How does an antibody grip a surface crowded with arginines? This site, on a ribonuclease HI family protein from an Anaerolineales bacterium, spreads long, positively charged side chains across helices and a short loop. A binder must accommodate that charge and make up for the water it displaces from polar groups.

The target sequence: MNLLTMRQNNGPAQPLTIYVDGSLRNLSDAGAAAIALAPGGYFLGWLSRKLARMTNNEAEYNAVLLGLDLAQCLGRRTVEIRSDSEVVVRQVMGLSRVNSTRLRPLHRQTCARIAQFEQVRLHHVPREQNMMADALATLAAAGQLVRMP

The starting antibody Fv: VH: EVQLQESGPSLVKPSQTLSLTCSVTGDSVSSADWSWIRKFPGNKLEYMGYISYRGNTDYHPSLKSRISITRDTSKNQYYLQLNSVTTEDTATYYCARGRLDYWGQGTSVTVSS VL: DIVLTQSPATLSVTPGDSVSLSCRASQSVDDDLHWYQQKSHESPRLLIKYTDIRASGIPSRFSGSGSGTDFTLSINSVETEDFGMYFCQQSIDAIATFGGGTKLEIK

Modelled complex:
Amino acid sequence: MNLLTMRQNNGPAQPLTIYVDGSLRNLSDAGAAAIALAPGGYFLGWLSRKLARMTNNEAEYNAVLLGLDLAQCLGRRTVEIRSDSEVVVRQVMGLSRVNSTRLRPLHRQTCARIAQFEQVRLHHVPREQNMMADALATLAAAGQLVRMP
Amino acid sequence: EVQLQESGPSLVKPSQTLSLTCSVTGDSVSSADWSWIRKFPGNKLEYMGYISYRGNTDYHPSLKSRISITRDTSKNQYYLQLNSVTTEDTATYYCARGRLDYWGQGTSVTVSS
Amino acid sequence: DIVLTQSPATLSVTPGDSVSLSCRASQSVDDDLHWYQQKSHESPRLLIKYTDIRASGIPSRFSGSGSGTDFTLSINSVETEDFGMYFCQQSIDAIATFGGGTKLEIK
Repeated sequence: MNLLTMRQNNGPAQPLTIYVDGSLRNLSDAGAAAIALAPGGYFLGWLSRKLARMTNNEAEYNAVLLGLDLAQCLGRRTVEIRSDSEVVVRQVMGLSRVNSTRLRPLHRQTCARIAQFEQVRLHHVPREQNMMADALATLAAAGQLVRMP
Repeated sequence: EVQLQESGPSLVKPSQTLSLTCSVTGDSVSSADWSWIRKFPGNKLEYMGYISYRGNTDYHPSLKSRISITRDTSKNQYYLQLNSVTTEDTATYYCARGRLDYWGQGTSVTVSS
Repeated sequence: DIVLTQSPATLSVTPGDSVSLSCRASQSVDDDLHWYQQKSHESPRLLIKYTDIRASGIPSRFSGSGSGTDFTLSINSVETEDFGMYFCQQSIDAIATFGGGTKLEIK
């Protein structure tokens, strides 16, 4: 059987792209989601997590951390994180100061996790380009499981 | 790559206004917070203040009465103005991004008659 | 005002020695304490953020420790490129402060 000699693709490839989002449920709970896409848009996997009550920015930080968990689960040390949170992207990328006492522990934790990777890049994307992660985070906040194709 | 470059006079007379420019390349001035730091003879560093990505400012308490930090997003520059200088303002002045991860080369300013 | 006191002011060593630099805060800064290196004729370079997180591209011979008011930068096996000034900086306040610096010089 000649399938065991197939060449591994070690050529130039797009980095792993992970879309992340945090969402608040009315009155109590939050959710986070991370969705990994291969070059060409193929679905590679996802994670979601129901979160305790917190602010929107805290949920968005938890979503970035969940995206880093997903990258580790997929065995990747180079990853691009896409988030629709300007606050989190600016703070993690070093563009903005972190003055909130609630966000400082999450920012520190995110920096510590990023240091374990070979390369992590964060990019801001418009909400319209993040709808699948938003939907999954919203369902996680409600405590619902979603099957992805 | 993000690069910052300070420019301005190297010699200023006492009681005059010190004006410095930081030119930014590889990033947009409107996308980050920006700081001014100075290093005195004897290697003491002082954080002078910042301008946020929204344009809000905050300054070292000892400088509040005579400092101004402004920006011009169309030129991709931000500025330091320090009024009524004395010889004690003699220092190397640095511009820096956000969480001080990128610094300019620094510009030496002497305040002397 | 939070005062950061660095000691010693000067540390003379031979390449290969391991050293520790002290930074003490006048009040707690939690873990919001950062370390910078400045070599002659260069700009400061961020080494360590949040007490013990190495910045990107910083060699593993640099490490940080401490909490609250008492912090240490350690250099395991000093190399010739490591000589220069070292500053600590707190960020718990909106207006940061820096320590007075430690000069690391060749013996």

All structures and binding outcomes here are computed, not measured. Residues are numbered sequentially along each chain, not by an antibody scheme. Each trial mutates the best design so far, the incumbent.

## Trial 1: Heavy-chain S31Q, light-chain D32R and I95L

Heavy-chain Ser31 hydrogen-bonds through its backbone to target Arg90. Light-chain Asp32 forms a salt bridge with target Arg104, and light-chain Ile95 grazes target Arg97. What do these mutations do to engagement?

Prediction: Probably much weaker engagement. The starting design stays.

The variant has no reliable pose. Placing a positive charge opposite target Arg104 is a plausible cause, though the mutations cannot be separated.

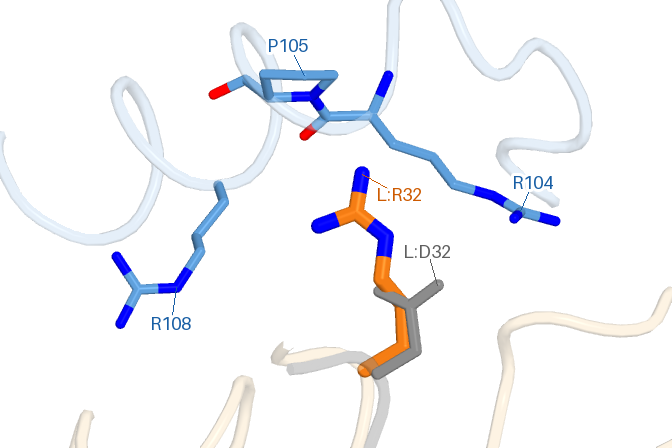
Light-chain D32R overlaid on the earlier pose near target Arg104, Pro105 and Arg108, with the old side chain gray, the new one orange and the target blue. Each close-up shows one of several predicted models, with close polar atoms joined by dashes; the text goes by what most predictions agree on, which may be fewer bonds.

## Trial 2: Heavy-chain G98Y, light-chain D31S

Heavy-chain Gly98 lightly brushes target Gly94, Leu95 and Arg97, while light-chain Asp31 lies against target Arg108 in a salt bridge. Is binding gained or reduced?

Prediction: Sharply reduced. Neither mutation is kept.

The model cannot place this variant with confidence either. Tyrosine may crowd the loop, and serine gives up a complementary charge.

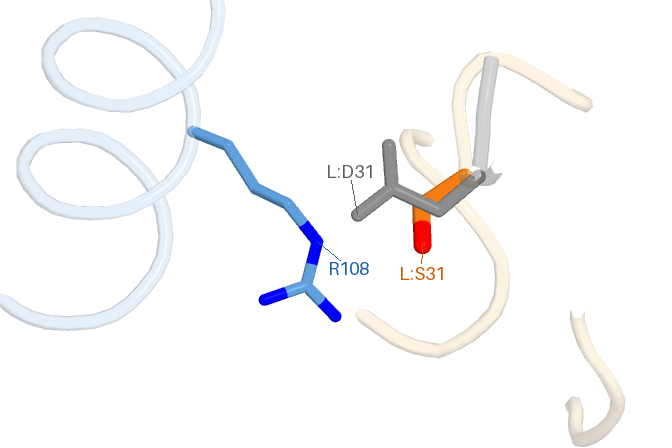
Light-chain D31S overlaid on the earlier pose beside target Arg108.

## Trial 3: Heavy-chain R99T

In CDR-H3, heavy-chain Arg99 rests against target Gly94 and His107 and bonds backbone to backbone with that glycine. Is threonine good or bad news for binding?

Prediction: Very good news. This becomes the incumbent.

The threonine side chain hydrogen-bonds to the backbone of target Gly94, and the residue nestles against target Gly94 and Arg97. Heavy-chain Arg97 also gains a bond to that glycine, while losing contact with target Leu95. A smaller, uncharged residue probably suits this positive loop better.

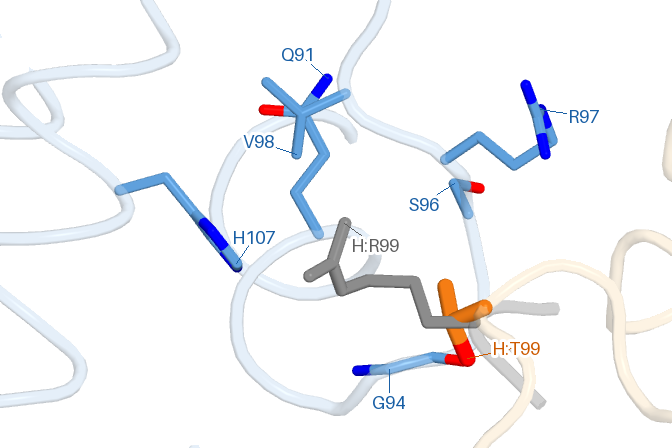
Heavy-chain R99T among target Gly94, Ser96, Arg97 and His107.

## Trial 4: Heavy-chain R54S, light-chain I92S and A94R

Heavy-chain Arg54 has no lasting target contact. In CDR-L3, light-chain Ile92 and Ala94 bond through their backbones to target Arg104 and Arg97, respectively. How does engagement respond?

Prediction: Probably stronger engagement. All three mutations carry forward.

Both backbone bonds persist, heavy-chain Ser54 stays unengaged, and heavy-chain Thr99 now also touches target Ser96. These small changes do not clearly explain the gain.

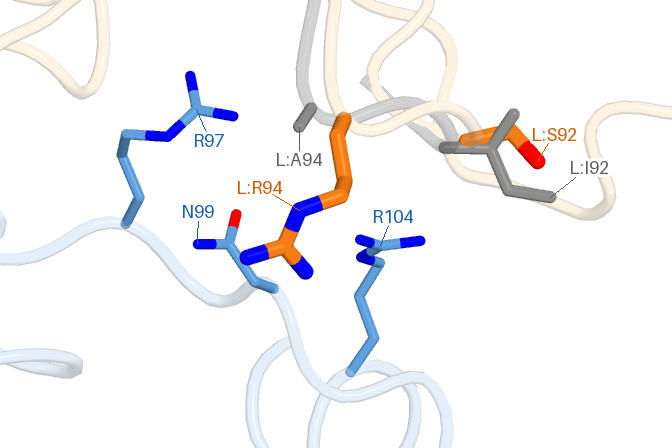
Light-chain A94R and I92S near target Arg97, Asn99 and Arg104.

## Trial 5: Heavy-chain T99H and D101L

Heavy-chain Thr99 bonds to target Gly94 and also contacts target Ser96 and Arg97. Heavy-chain Asp101 only skims the glycine. Does binding rise or fall?

Prediction: Neither; it is about the same. The incumbent stays.

Heavy-chain His99 and Leu100 both make backbone bonds with target Gly94, but hydrogen bonds from heavy-chain Ser31 to target Arg90 and heavy-chain Asp33 to target Arg97 disappear. Gains and losses may cancel.

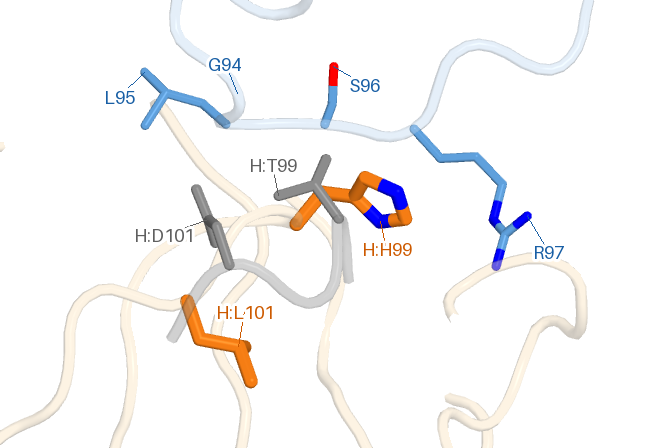
Heavy-chain T99H and D101L beside target Gly94 through Arg97.

## Trial 6: Heavy-chain Y50E, light-chain A96L

Heavy-chain Tyr50, in CDR-H2, leans on target Arg97. Light-chain Ala96, in CDR-L3, makes no consistent contact. Is this pair good or bad news?

Prediction: Good news for binding. Both mutations join the incumbent.

Heavy-chain Glu50 forms a salt bridge with target Arg97, and light-chain Leu96 packs against the same residue. Arginine has a charged tip on a hydrocarbon stem, so an acid and a nonpolar neighbor plausibly complement it, though neither can be credited alone.

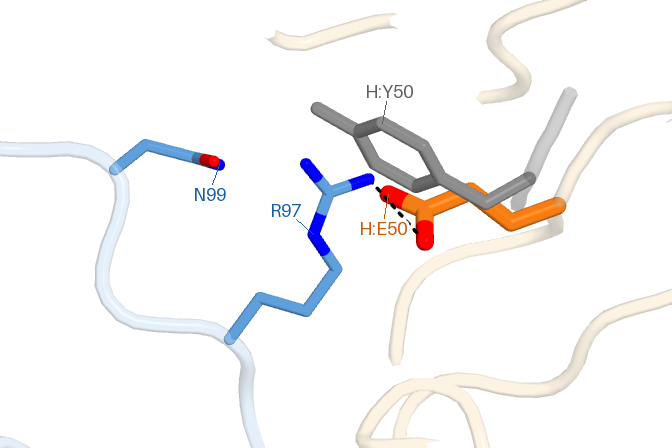
Heavy-chain Y50E with target Arg97 and Asn99.

## Trial 7: Heavy-chain D33V and D101E

In CDR-H1, heavy-chain Asp33 pairs backbones with target Leu95, touches target Ser96 and hydrogen-bonds to the backbone of target Arg97. Heavy-chain Asp101 grazes target Gly94. What follows for engagement?

Prediction: Probably far weaker engagement. The incumbent stands.

Valine keeps the backbone pairing and packing but cannot make the side-chain bond, and the new glutamate finds no steady partner. Heavy-chain Arg97 and Thr99 also lose their bonds to target Gly94, suggesting a wider loosening around the loop.

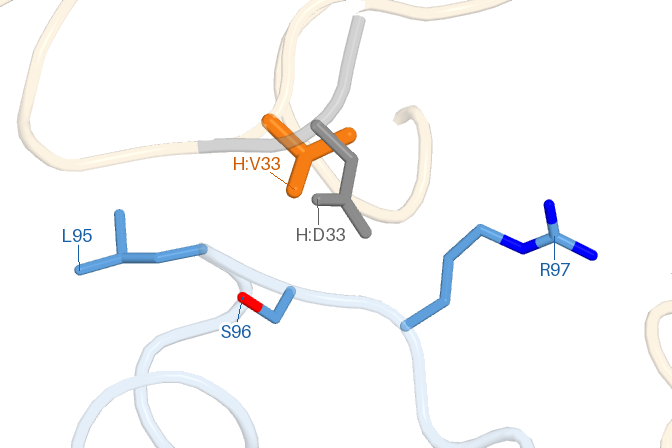
Heavy-chain D33V against target Leu95, Ser96 and Arg97.

## Trial 8: Light-chain Y50D and L96Y

Light-chain Tyr50, in CDR-L2, packs against and hydrogen-bonds with target His107 and Arg108. Light-chain Leu96 touches target Arg97. Is binding gained or reduced?

Prediction: Greatly reduced. Both mutations are dropped.

Light-chain Tyr96 adds a hydrogen bond to target Arg97, but light-chain Asp50 loses contact with target His107. Even on a positive surface, a short acid may be a poor substitute for a well-seated ring, although the bulkier residue at light-chain position 96 could share the blame.

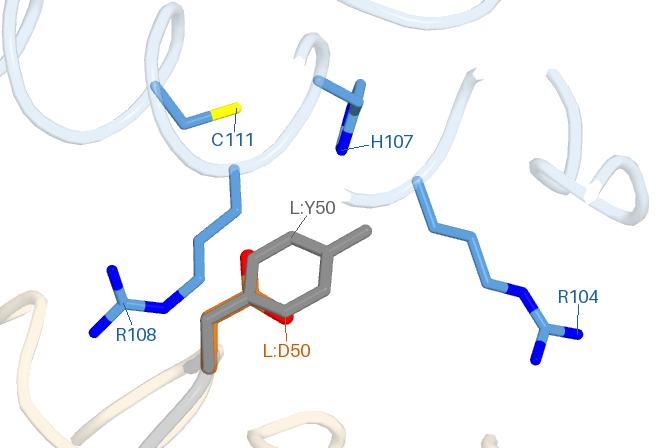
Light-chain Y50D near target Arg104, His107, Arg108 and Cys111.

## Trial 9: Heavy-chain D33S

Heavy-chain Asp33 contacts target Leu95, Ser96 and Arg97. Is serine welcome or unwelcome news for binding?

Prediction: Unwelcome; binding weakens. Aspartate stays.

Only the backbone pairing with target Leu95 survives. Neither serine nor valine reproduces aspartate's charge or its bond to the target Arg97 backbone, so its reach and charge probably both help.

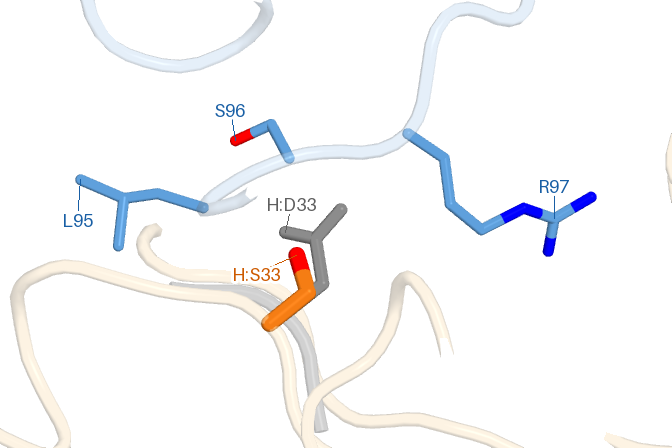
Heavy-chain D33S beside target Leu95, Ser96 and Arg97.

## Trial 10: Heavy-chain E50T and T99I, light-chain S91A

Heavy-chain Glu50 pairs with target Arg97, heavy-chain Thr99 bonds to target Gly94, and the backbone of light-chain Ser91 bonds to target Arg104. What happens to engagement?

Prediction: Probably weaker engagement. The incumbent holds.

The salt bridge vanishes, heavy-chain Ile99 contacts only target Gly94, and the backbone of light-chain Ala91 switches to target Arg97. The lost charge pair and reduced loop packing could each contribute.

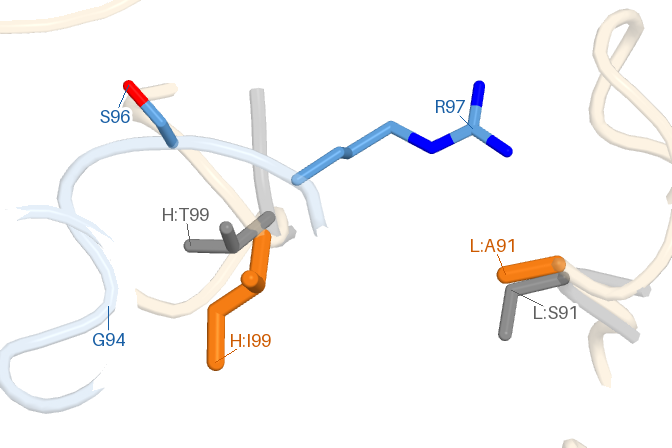
Heavy-chain T99I and light-chain S91A with target Gly94, Ser96 and Arg97.

## Trial 11: Light-chain L96K

Light-chain Leu96 lies against target Arg97. Does lysine raise or lower binding?

Prediction: It lowers binding steeply. Leucine stays.

Lysine brings its positive charge close to that arginine, so repulsion likely replaces useful packing.

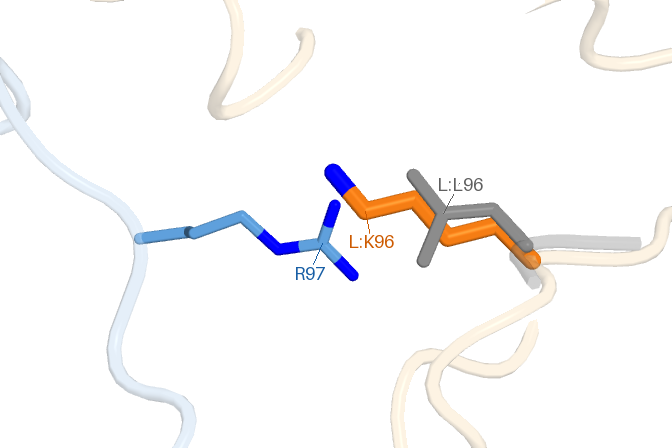
Light-chain L96K next to target Arg97.

## Trial 12: Heavy-chain T99L, light-chain R94Y

Heavy-chain Thr99 sits against target Gly94, Ser96 and Arg97, while light-chain Arg94 bonds through its backbone to target Arg97. Are these mutations good or bad news?

Prediction: Very bad news for binding. Neither is kept.

Leucine retains the packing but bonds to target Gly94 only through its backbone, and heavy-chain Arg97 loses its bond there. Tyrosine keeps the backbone bond and adds contact with target Asn99. The contacts do not readily explain so large a drop.

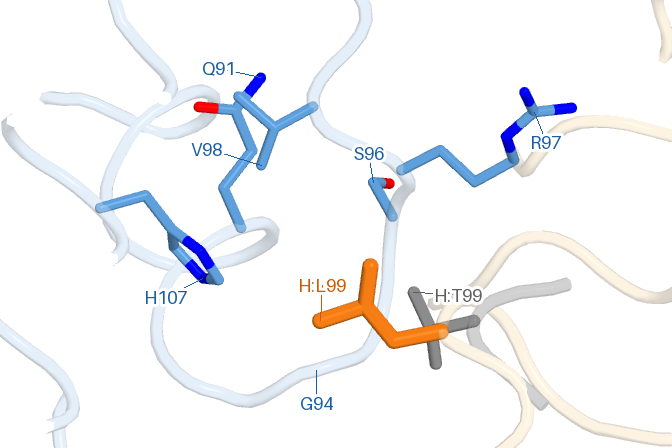
Heavy-chain T99L among target Gly94, Ser96, Arg97 and His107.

## Trial 13: Heavy-chain G98S

Heavy-chain Gly98 scarcely reaches target Arg97. How does serine affect engagement?

Prediction: Probably no real change. The incumbent remains.

Serine packs against target Arg97, but that residue loses its hydrogen bond with heavy-chain Asp33 and its salt bridge with heavy-chain Glu50. A small side chain seems to fit by trading contacts.

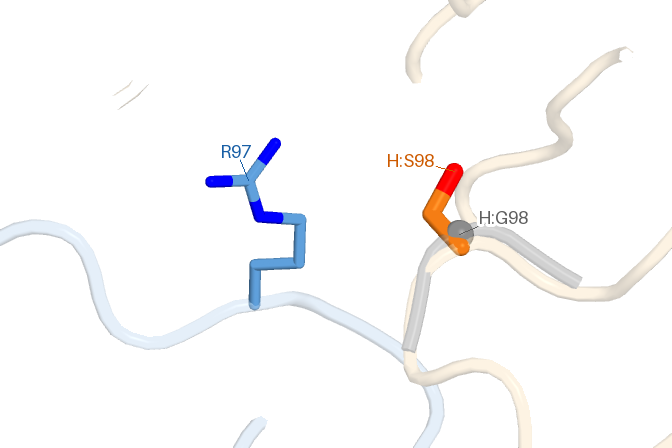
Heavy-chain G98S beside target Arg97.

## Trial 14: Heavy-chain R97K

In CDR-H3, heavy-chain Arg97 hydrogen-bonds to the backbones of target Met93 and Gly94 and rests on target Leu95. Is binding gained or reduced with lysine?

Prediction: Heavily reduced. Arginine stays.

Lysine hardly reaches the loop, and heavy-chain Asp33 and Thr99 lose packing too. Since the charge is unchanged, arginine's length and its flat array of hydrogen-bond donors are probably what count.

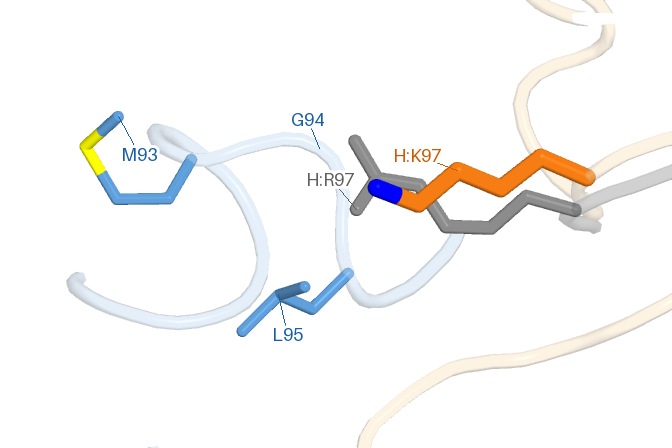
Heavy-chain R97K near target Met93, Gly94 and Leu95.

## What this target wants

The best design comes from trial 6 and is predicted to bind far better than the start. It carries heavy-chain Y50E, R54S and R99T with light-chain I92S, A94R and A96L.

Its sequence: VH: EVQLQESGPSLVKPSQTLSLTCSVTGDSVSSADWSWIRKFPGNKLEYMGEISYSGNTDYHPSLKSRISITRDTSKNQYYLQLNSVTTEDTATYYCARGTLDYWGQGTSVTVSS VL: DIVLTQSPATLSVTPGDSVSLSCRASQSVDDDLHWYQQKSHESPRLLIKYTDIRASGIPSRFSGSGSGTDFTLSINSVETEDFGMYFCQQSSDRILTFGGGTKLEIK

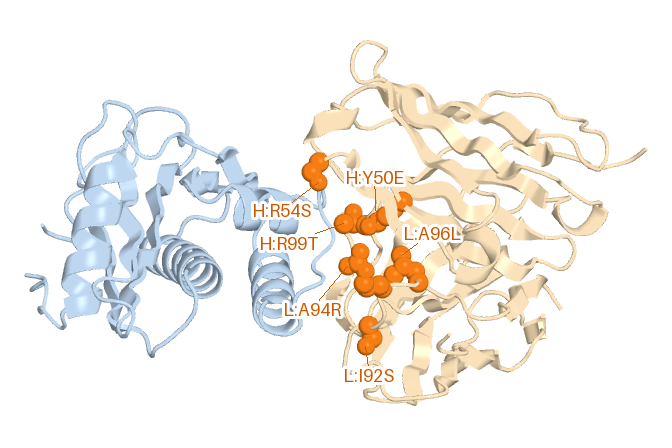
The final complex, with the target pale blue, the binder pale orange and side chains that differ from the start as orange spheres.

The predictions favor polar side chains that reach the target backbone from Met93 to Arg97: heavy-chain Asp33, Arg97 and Thr99. Histidine is tolerated at heavy-chain position 99 alongside D101L, while variants with isoleucine or leucine there fare worse, always in company with other mutations. Heavy-chain position 98 accepts glycine or serine.

Around target Arg97, they favor an acid paired with a nonpolar neighbor, heavy-chain Glu50 and light-chain Leu96. Along the target helix, the favored design keeps light-chain Asp31, Asp32 and Asp52 facing target Arg104 and Arg108, and the aromatic light-chain Tyr50 on target His107, though no trial isolates those residues.

They disfavor a positive charge at light-chain position 96, serine in place of heavy-chain Asp33, and even the seemingly conservative swap of heavy-chain Arg97 for lysine. On this surface, a side chain appears to need both a compatible charge and the shape to reach its partner.